Interviewer: The binder covers a patch of loops and neighbouring strands on a cyclophilin TM1367-like domain-containing protein from Nitrososphaerota.

The target sequence is: MKRIINVVFLDLDNKNVRIELNDALSPKTFKAILDNLPVEVSINKWGEELYTDRTTIAVGQEDNAKTEVNELDVAYWPEGNALCLFYGPTPISKNGKIITYSPVNIIGKIVDSSNKDDILNQIKERAKVIIGKSI

The starting antibody Fv, numbered sequentially along each chain, is: VH: QVQLVQSGAEVKKPGASVKVSCKASGYTSNGLFSHWVRQAPGQGLEWIGYIDLKFGQAYYNQKFKNRVTMTRDTSTSTAYMELSRLRSEDTAVYYCARTYFDEDEYILAMSIWGQGTTLTVSS VL: DIQMTQSPSSLSASVGDRVTITCKASQSLGPYLRKYLNWYQQKPGKAPKLLIYAASTLQSGVPSRFSGSGSGTDFTLTISPVQAEDFATYYCQQFGPPSATFGAGTKLELK

Here is the predicted structure of the unmutated complex.
Amino acid sequence: MKRIINVVFLDLDNKNVRIELNDALSPKTFKAILDNLPVEVSINKWGEELYTDRTTIAVGQEDNAKTEVNELDVAYWPEGNALCLFYGPTPISKNGKIITYSPVNIIGKIVDSSNKDDILNQIKERAKVIIGKSI
Amino acid sequence: QVQLVQSGAEVKKPGASVKVSCKASGYTSNGLFSHWVRQAPGQGLEWIGYIDLKFGQAYYNQKFKNRVTMTRDTSTSTAYMELSRLRSEDTAVYYCARTYFDEDEYILAMSIWGQGTTLTVSS
Amino acid sequence: DIQMTQSPSSLSASVGDRVTITCKASQSLGPYLRKYLNWYQQKPGKAPKLLIYAASTLQSGVPSRFSGSGSGTDFTLTISPVQAEDFATYYCQQFGPPSATFGAGTKLELK
Repeated sequence: MKRIINVVFLDLDNKNVRIELNDALSPKTFKAILDNLPVEVSINKWGEELYTDRTTIAVGQEDNAKTEVNELDVAYWPEGNALCLFYGPTPISKNGKIITYSPVNIIGKIVDSSNKDDILNQIKERAKVIIGKSI
Repeated sequence: QVQLVQSGAEVKKPGASVKVSCKASGYTSNGLFSHWVRQAPGQGLEWIGYIDLKFGQAYYNQKFKNRVTMTRDTSTSTAYMELSRLRSEDTAVYYCARTYFDEDEYILAMSIWGQGTTLTVSS
Repeated sequence: DIQMTQSPSSLSASVGDRVTITCKASQSLGPYLRKYLNWYQQKPGKAPKLLIYAASTLQSGVPSRFSGSGSGTDFTLTISPVQAEDFATYYCQQFGPPSATFGAGTKLELK
């Protein structure tokens, strides 16, 4: 099953990210996210990963959780209750691989986005976002 | 062998700023993060922040975030910490410390430490 | 941020004793987050020295009389048998990006 969600950067002049969620790897997480949208939260930068502050979405690590992800993967981080957008390497990434801080449930991919360098360069520490189902 | 050599002791008045340097000498560019940690007289270790040496992005303890700036110069293998609006309670020894990445395994601990830089803020 | 509560604050021992120092995290670190829990030794006037990383892995050159263990919220450093050079202050530390946190320290003194 697939669903489109959007991340809208309230403080970054209408910048937005379109994400395609699917339930192939993390079906419990897929449902938990959709049941809890919309979410208004701050998003943080860690290298070229964006991750939210702690959300109300609560779900555990799933059997297919990973510590190595691909560029443009979207995941849920159970230990931080956070959504993660992997535009590129984290500070602990090595050998061309994107390495996460701890296991994440893969839930989809970024499928359309404002320019990533504009987004990444404008976030100094955090930015406010609304994450919701496609309008 | 990697050694971290810090700049010398500083004496400052309240309200001033200080910039401490930490140069890696010897070998390797395997450093991942340069941390800064301080220790007031008779007290424990207090983490100030770190800079990601690859991306140049700094991450600060919230206690200091409006007063501290961390930078690095990759060409000289040197990390810097600047602390502004100094007060007497900033009197401490300031250490730099680095984490290293091994090809087979991460060591996400502060494995190599500088000798420390004493800062005295006199009233 | 995760807070690290270290106990005891000080401890007296004789050479040959077994000592245990504990560190409690303000929230569970989970099985994977143990790899970000570290222990340091500091002698007066010196920089700290890494002893143990990933909760239980000895740093190169550290004697096997040092050991670390624990999970969840509770972590321990054990020294057995204590040697004369082990009288120092010990700190636990957790790295939880984007931050790091030290325990308050435990001073090990000669009885």

What lies in that patch?

Designer: The heavy chain covers the target loop from Pro89 to Lys94, the light chain covers target Tyr101 to Pro103, and both meet target Trp46. All structures and binding effects here are computed predictions, not experimental measurements. Each round is compared with the reference, the best design so far.

Interviewer: What does light-chain Pro97→Tyr do?

Designer: This CDR-L3 proline rests against target Trp46 and Tyr101. With tyrosine, predicted binding is far weaker, so the starting design remains the reference. No reliable pose emerges, but a bulky ring probably cannot fit where the compact proline does.

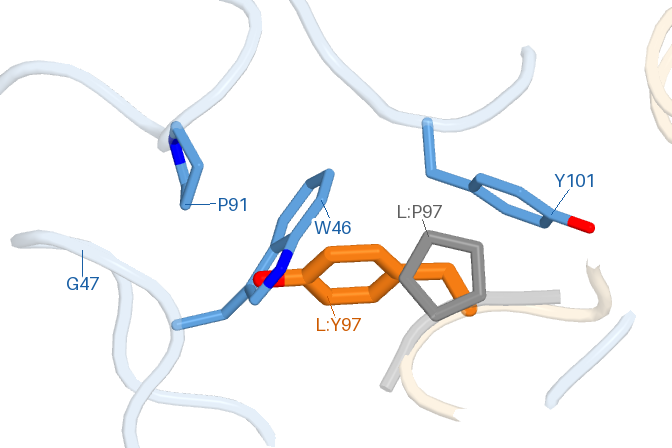
Light-chain Pro97→Tyr overlaid on the earlier pose, with the old side chain gray, the new one orange, and target residues including Trp46 and Tyr101 blue. Dashes in these pictures mark polar contacts in a single prediction; the discussion ignores those that don't recur across predictions.

Interviewer: How about heavy-chain Tyr59→Met with light-chain Phe95→Gln?

Designer: The CDR-H2 tyrosine lies against target Trp46 and hydrogen-bonds to the Gly47 backbone, while the CDR-L3 phenylalanine bonds through its own backbone to target Tyr101. The pair ranks higher and becomes the reference.

The glutamine keeps that backbone bond, and the methionine only grazes target Lys45 and Tyr51. Heavy-chain Gln57 takes over the bond to target Gly47, heavy-chain Phe55 gains target Thr90, and heavy-chain Phe33 loses target Ile92. CDR-H2 may settle more comfortably, though this round cannot credit either mutation alone.

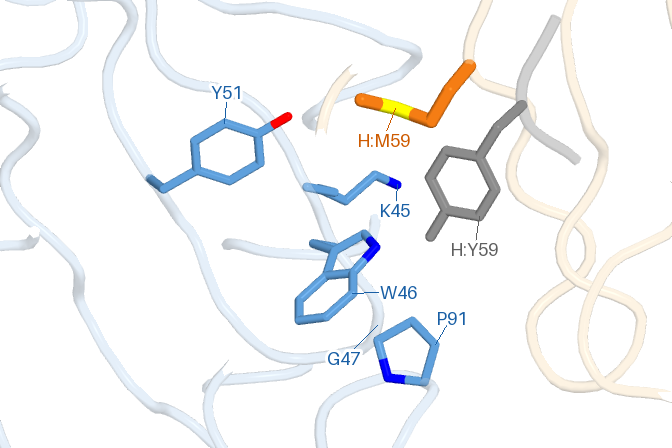
Heavy-chain Tyr59→Met beside target Lys45, Trp46, Gly47 and Tyr51.

Interviewer: And heavy-chain Asp52→Phe?

Designer: This CDR-H2 aspartate sits against target Pro91. The variant scores far below the reference and has no dependable pose. A large hydrophobic ring may crowd a space suited to a short polar group.

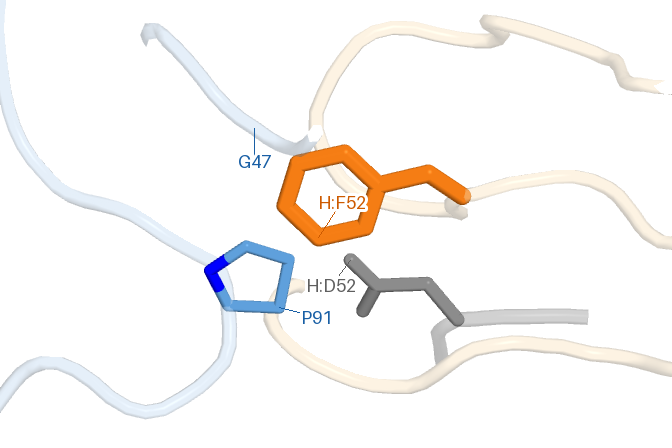
Heavy-chain Asp52→Phe near target Gly47 and Pro91.

Interviewer: What happens with light-chain Tyr32→Phe?

Designer: The tyrosine, in CDR-L1, covers target Ser102 and Pro103. The modelled interaction gets much weaker, and the placement becomes uncertain. Only the hydroxyl is removed, which suggests it matters, although it shows no hydrogen bond to the target that would explain why.

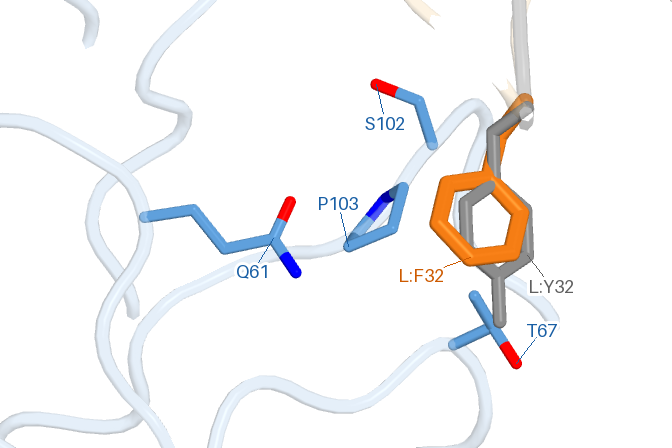
Light-chain Tyr32→Phe with target Thr67, Ser102 and Pro103.

Interviewer: What about heavy-chain Gln57→Glu?

Designer: This CDR-H2 glutamine touches target Gly47 and hydrogen-bonds to its backbone. The mutant is a far poorer predicted binder, with no trustworthy pose. Glutamate adds a negative charge and lacks the amide's hydrogen-bond donor, so it probably cannot keep that bond.

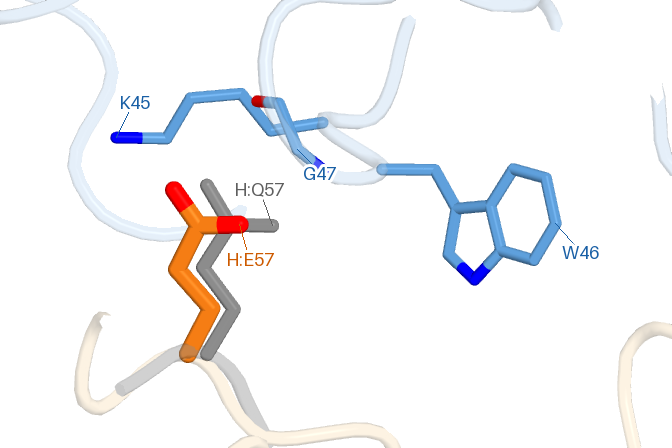
Heavy-chain Gln57→Glu overlaid on the earlier pose, by target Lys45, Trp46 and Gly47.

Interviewer: How do heavy-chain Phe101→Gln and light-chain Pro97→Val fare together?

Designer: The CDR-H3 phenylalanine leans on target Lys94, and the proline on target Trp46 and Tyr101. This design ranks far lower and cannot be placed reliably. Losing either the aromatic face or the proline's rigidity could be responsible.

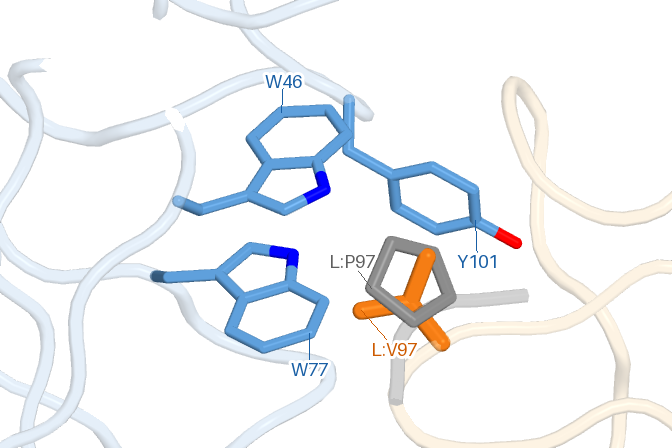
Light-chain Pro97→Val overlaid on the earlier pose, among target Trp46, Trp77 and Tyr101.

Interviewer: And heavy-chain Phe33→Leu with light-chain Tyr32→Trp?

Designer: The CDR-H1 phenylalanine meets target Pro91, while the tyrosine meets target Ser102 and Pro103. Predicted binding is much weaker, with the pose unresolved. Aromatic rings often stack well on proline, and either mutation might disturb such a pairing.

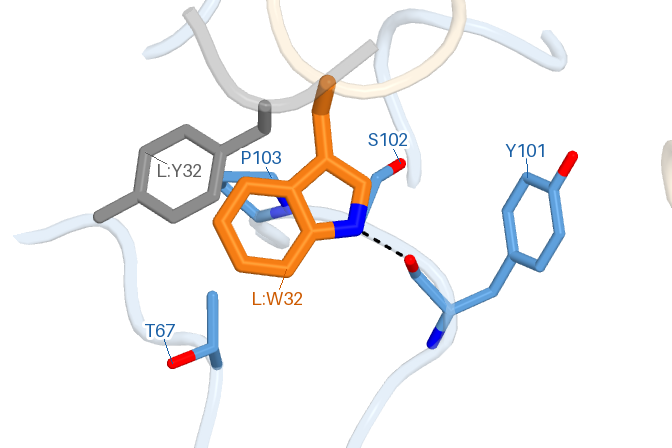
Light-chain Tyr32→Trp near target Thr67, Tyr101, Ser102 and Pro103.

Interviewer: What comes of heavy-chain Lys54→Tyr?

Designer: In the reference, this CDR-H2 lysine only brushes target Ser93. The tyrosine variant scores far below it and yields no clear pose. So faint a contact does not explain so large a drop.

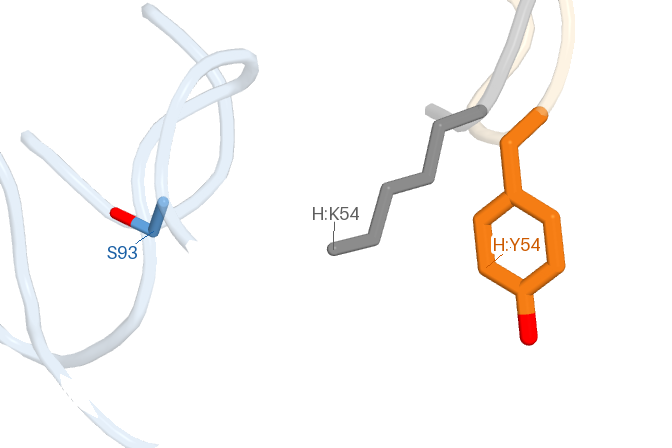
Heavy-chain Lys54→Tyr overlaid on the earlier pose, beside target Ser93.

Interviewer: How does heavy-chain Phe101→Trp do?

Designer: The phenylalanine lies along target Lys94. With tryptophan, the modelled interaction gets far weaker. The new contacts are uncertain, but being aromatic is apparently not enough, and the larger ring may not fit.

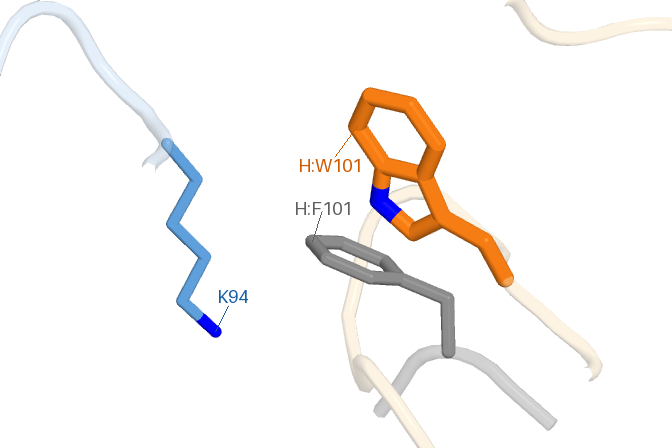
Heavy-chain Phe101→Trp next to target Lys94.

Interviewer: What about heavy-chain Phe33→Met?

Designer: That ring rests on target Pro91. The mutant ranks lower, though less drastically than in the previous round. Its pose is unreliable too, and a flexible chain probably substitutes poorly for a flat face against proline.

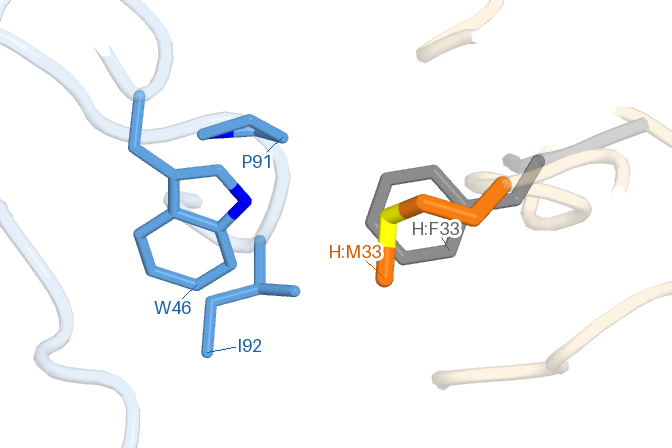
Heavy-chain Phe33→Met with target Trp46, Pro91 and Ile92.

Interviewer: And heavy-chain Lys54→Gly?

Designer: This removes the side chain that skims target Ser93. Predicted binding is far weaker, with no settled pose. Since glycine and tyrosine both do badly, excess bulk alone is an unlikely cause.

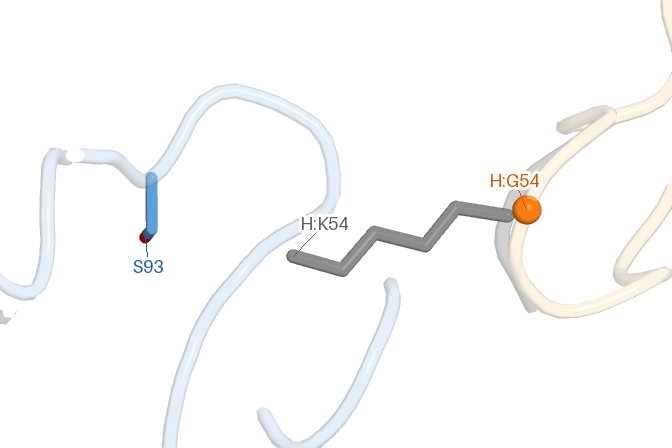
Heavy-chain Lys54→Gly overlaid on the earlier pose, near target Ser93.

Interviewer: What does heavy-chain Lys54→Leu give?

Designer: It puts a branched hydrocarbon in place of the lysine beside target Ser93. The result is a much poorer predicted binder, again of uncertain placement. All three replacements remove a positively charged amine, which may matter more than its slight contact suggests. In the starting design, this lysine hydrogen-bonds to the backbone of target Ser93.

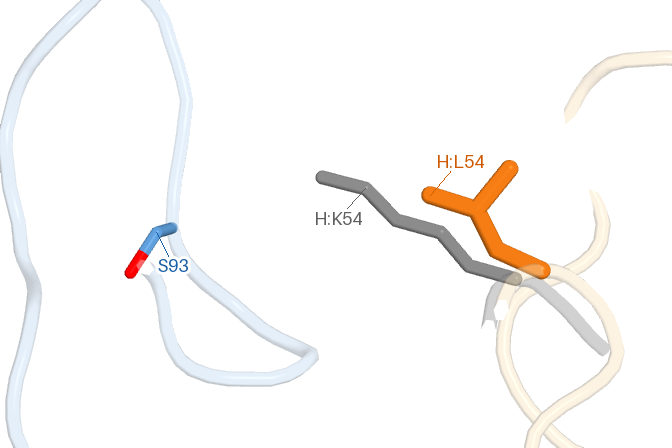
Heavy-chain Lys54→Leu overlaid on the earlier pose, with target Ser93.

Interviewer: How about heavy-chain Leu32→Val?

Designer: This CDR-H1 leucine makes only glancing contact with target Pro91 and Ile92. The variant scores above the reference and replaces it. Valine touches both just as lightly, but neighbouring heavy-chain Phe33 regains target Ile92, while heavy-chain Glu103 loses a backbone hydrogen bond to target Lys94. The smaller residue may help indirectly, by letting the adjacent ring sit better.

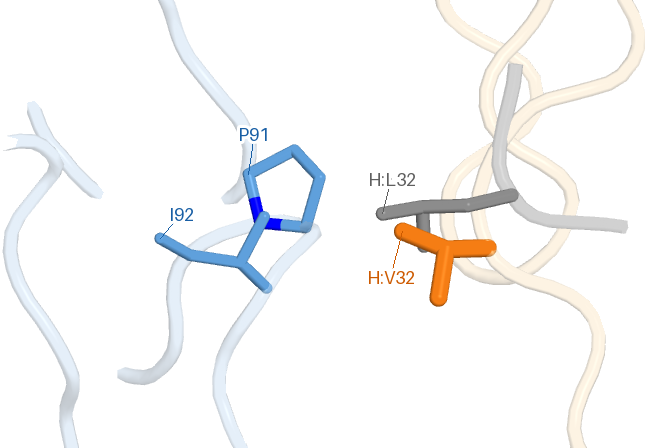
Heavy-chain Leu32→Val beside target Pro91 and Ile92.

Interviewer: What happens with heavy-chain Phe55→Lys plus light-chain Gln95→Ala?

Designer: The CDR-H2 phenylalanine spans target Gly47, Glu48, Pro89, Thr90 and Pro91, and the glutamine's backbone bonds to target Tyr101. The pair ranks far lower and lacks a credible pose. Losing the ring's broad packing is a plausible cause, since alanine could still make a backbone bond, but the two effects are not separated.

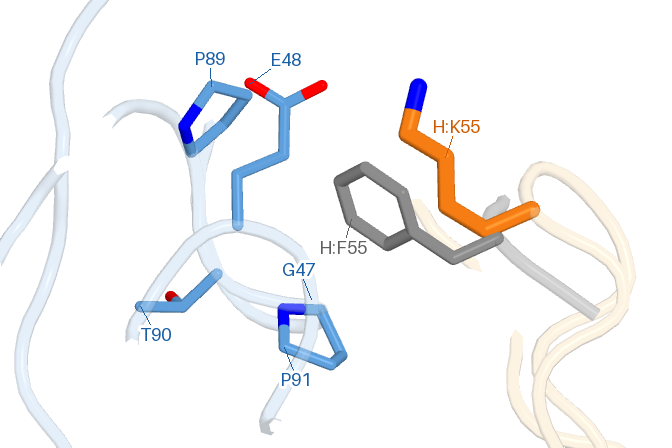
Heavy-chain Phe55→Lys overlaid on the earlier pose, against target Gly47, Glu48 and Pro89 to Pro91.

Interviewer: And heavy-chain Val32→Leu with light-chain Tyr32→Asn?

Designer: The valine grazes target Pro91 and Ile92, and the tyrosine now lies against target Thr67, Ser102 and Pro103. The modelled interaction gets much weaker, leaving the pose in doubt. Restoring leucine undoes an earlier gain, and asparagine probably covers less surface than tyrosine, so both may contribute.

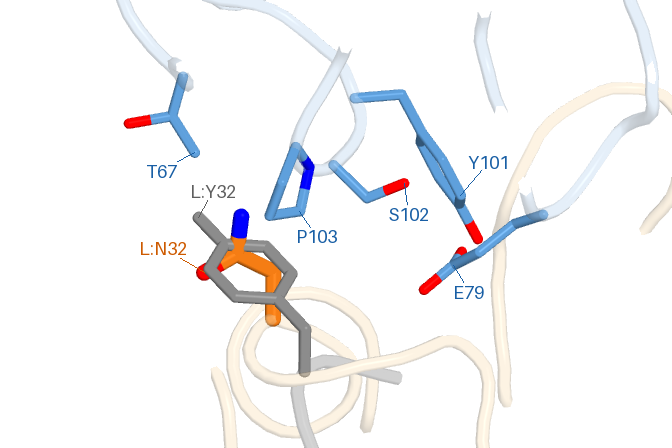
Light-chain Tyr32→Asn near target Thr67, Ser102 and Pro103.

Interviewer: What does heavy-chain Met59→Tyr do on its own?

Designer: It restores the starting residue where methionine lightly touches target Lys45, Trp46 and Tyr51. Predicted binding is weaker, so methionine stays.

The tyrosine does pack against target Trp46 and hydrogen-bond to the Lys45 backbone, and heavy-chain Gln57, Glu103 and Tyr106 gain contacts too. However, heavy-chain Phe33 loses target Ile92, and light-chain Tyr32 loses target Thr67. A closer fit here may cost more valuable packing elsewhere.

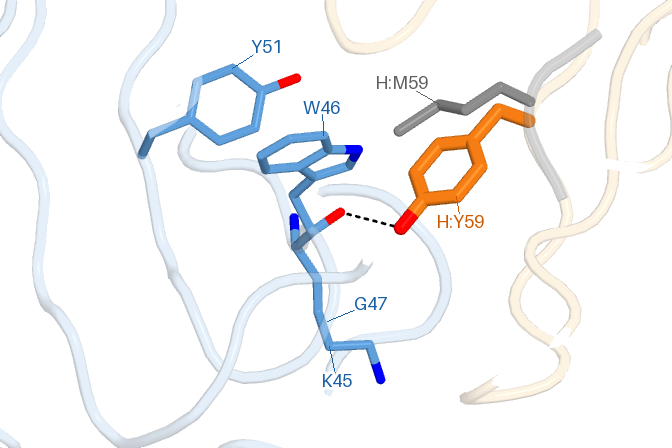
Heavy-chain Met59→Tyr with target Lys45, Trp46, Gly47 and Tyr51.

Interviewer: How does light-chain Pro98→Arg fare?

Designer: This CDR-L3 proline scarcely reaches target Tyr51. The mutant is a better predicted binder and becomes the reference.

Arginine both lies against target Tyr51 and hydrogen-bonds to it. New hydrogen bonds also join light-chain Gln94 to target Tyr101 and the backbone of light-chain Pro97 to target Trp46, while heavy-chain Tyr106 meets target Ile99. The long side chain probably supplies reach, and removing this proline may let the loop adjust.

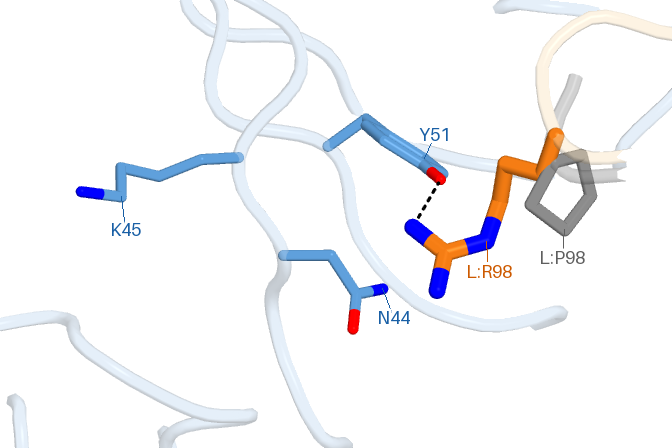
Light-chain Pro98→Arg beside target Asn44, Lys45 and Tyr51.

Interviewer: Which design is best overall?

Designer: The one carrying heavy-chain Leu32→Val and Tyr59→Met with light-chain Phe95→Gln and Pro98→Arg. It ranks far higher than the start, and its interface is predicted with confidence.

Its sequence is: VH: QVQLVQSGAEVKKPGASVKVSCKASGYTSNGVFSHWVRQAPGQGLEWIGYIDLKFGQAMYNQKFKNRVTMTRDTSTSTAYMELSRLRSEDTAVYYCARTYFDEDEYILAMSIWGQGTTLTVSS VL: DIQMTQSPSSLSASVGDRVTITCKASQSLGPYLRKYLNWYQQKPGKAPKLLIYAASTLQSGVPSRFSGSGSGTDFTLTISPVQAEDFATYYCQQQGPRSATFGAGTKLELK

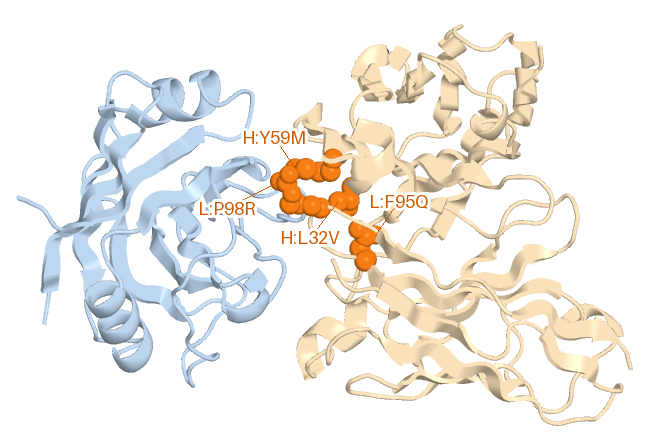
The whole final complex, with the target pale blue, the binder pale orange, and side chains that differ from the start as orange spheres.

Interviewer: So what does this target want from a binder?

Designer: The predictions favor rings of the existing size against its loops: heavy-chain Phe33 and Phe55 around target Pro91, heavy-chain Phe101 on target Ile92 and Lys94, and light-chain Tyr32, hydroxyl included, over target Ser102 and Pro103. Compact light-chain Pro97 suits the aromatic cluster of target Trp46, Trp77 and Tyr101.

Among polar groups, they favor an amide at heavy-chain Gln57 for the backbone of target Gly47, a long donor at light-chain Arg98 for target Tyr51, and keeping heavy-chain Asp52 and Lys54. Where contact is light, heavy-chain Val32 and Met59 are preferred to the larger starting residues.

They argue against added bulk at heavy-chain Asp52 and Phe101 or light-chain Pro97, an acid at heavy-chain Gln57, and trading the interface rings for flexible chains. They also caution against assuming that a faint contact, like that of heavy-chain Lys54, makes a residue free to change.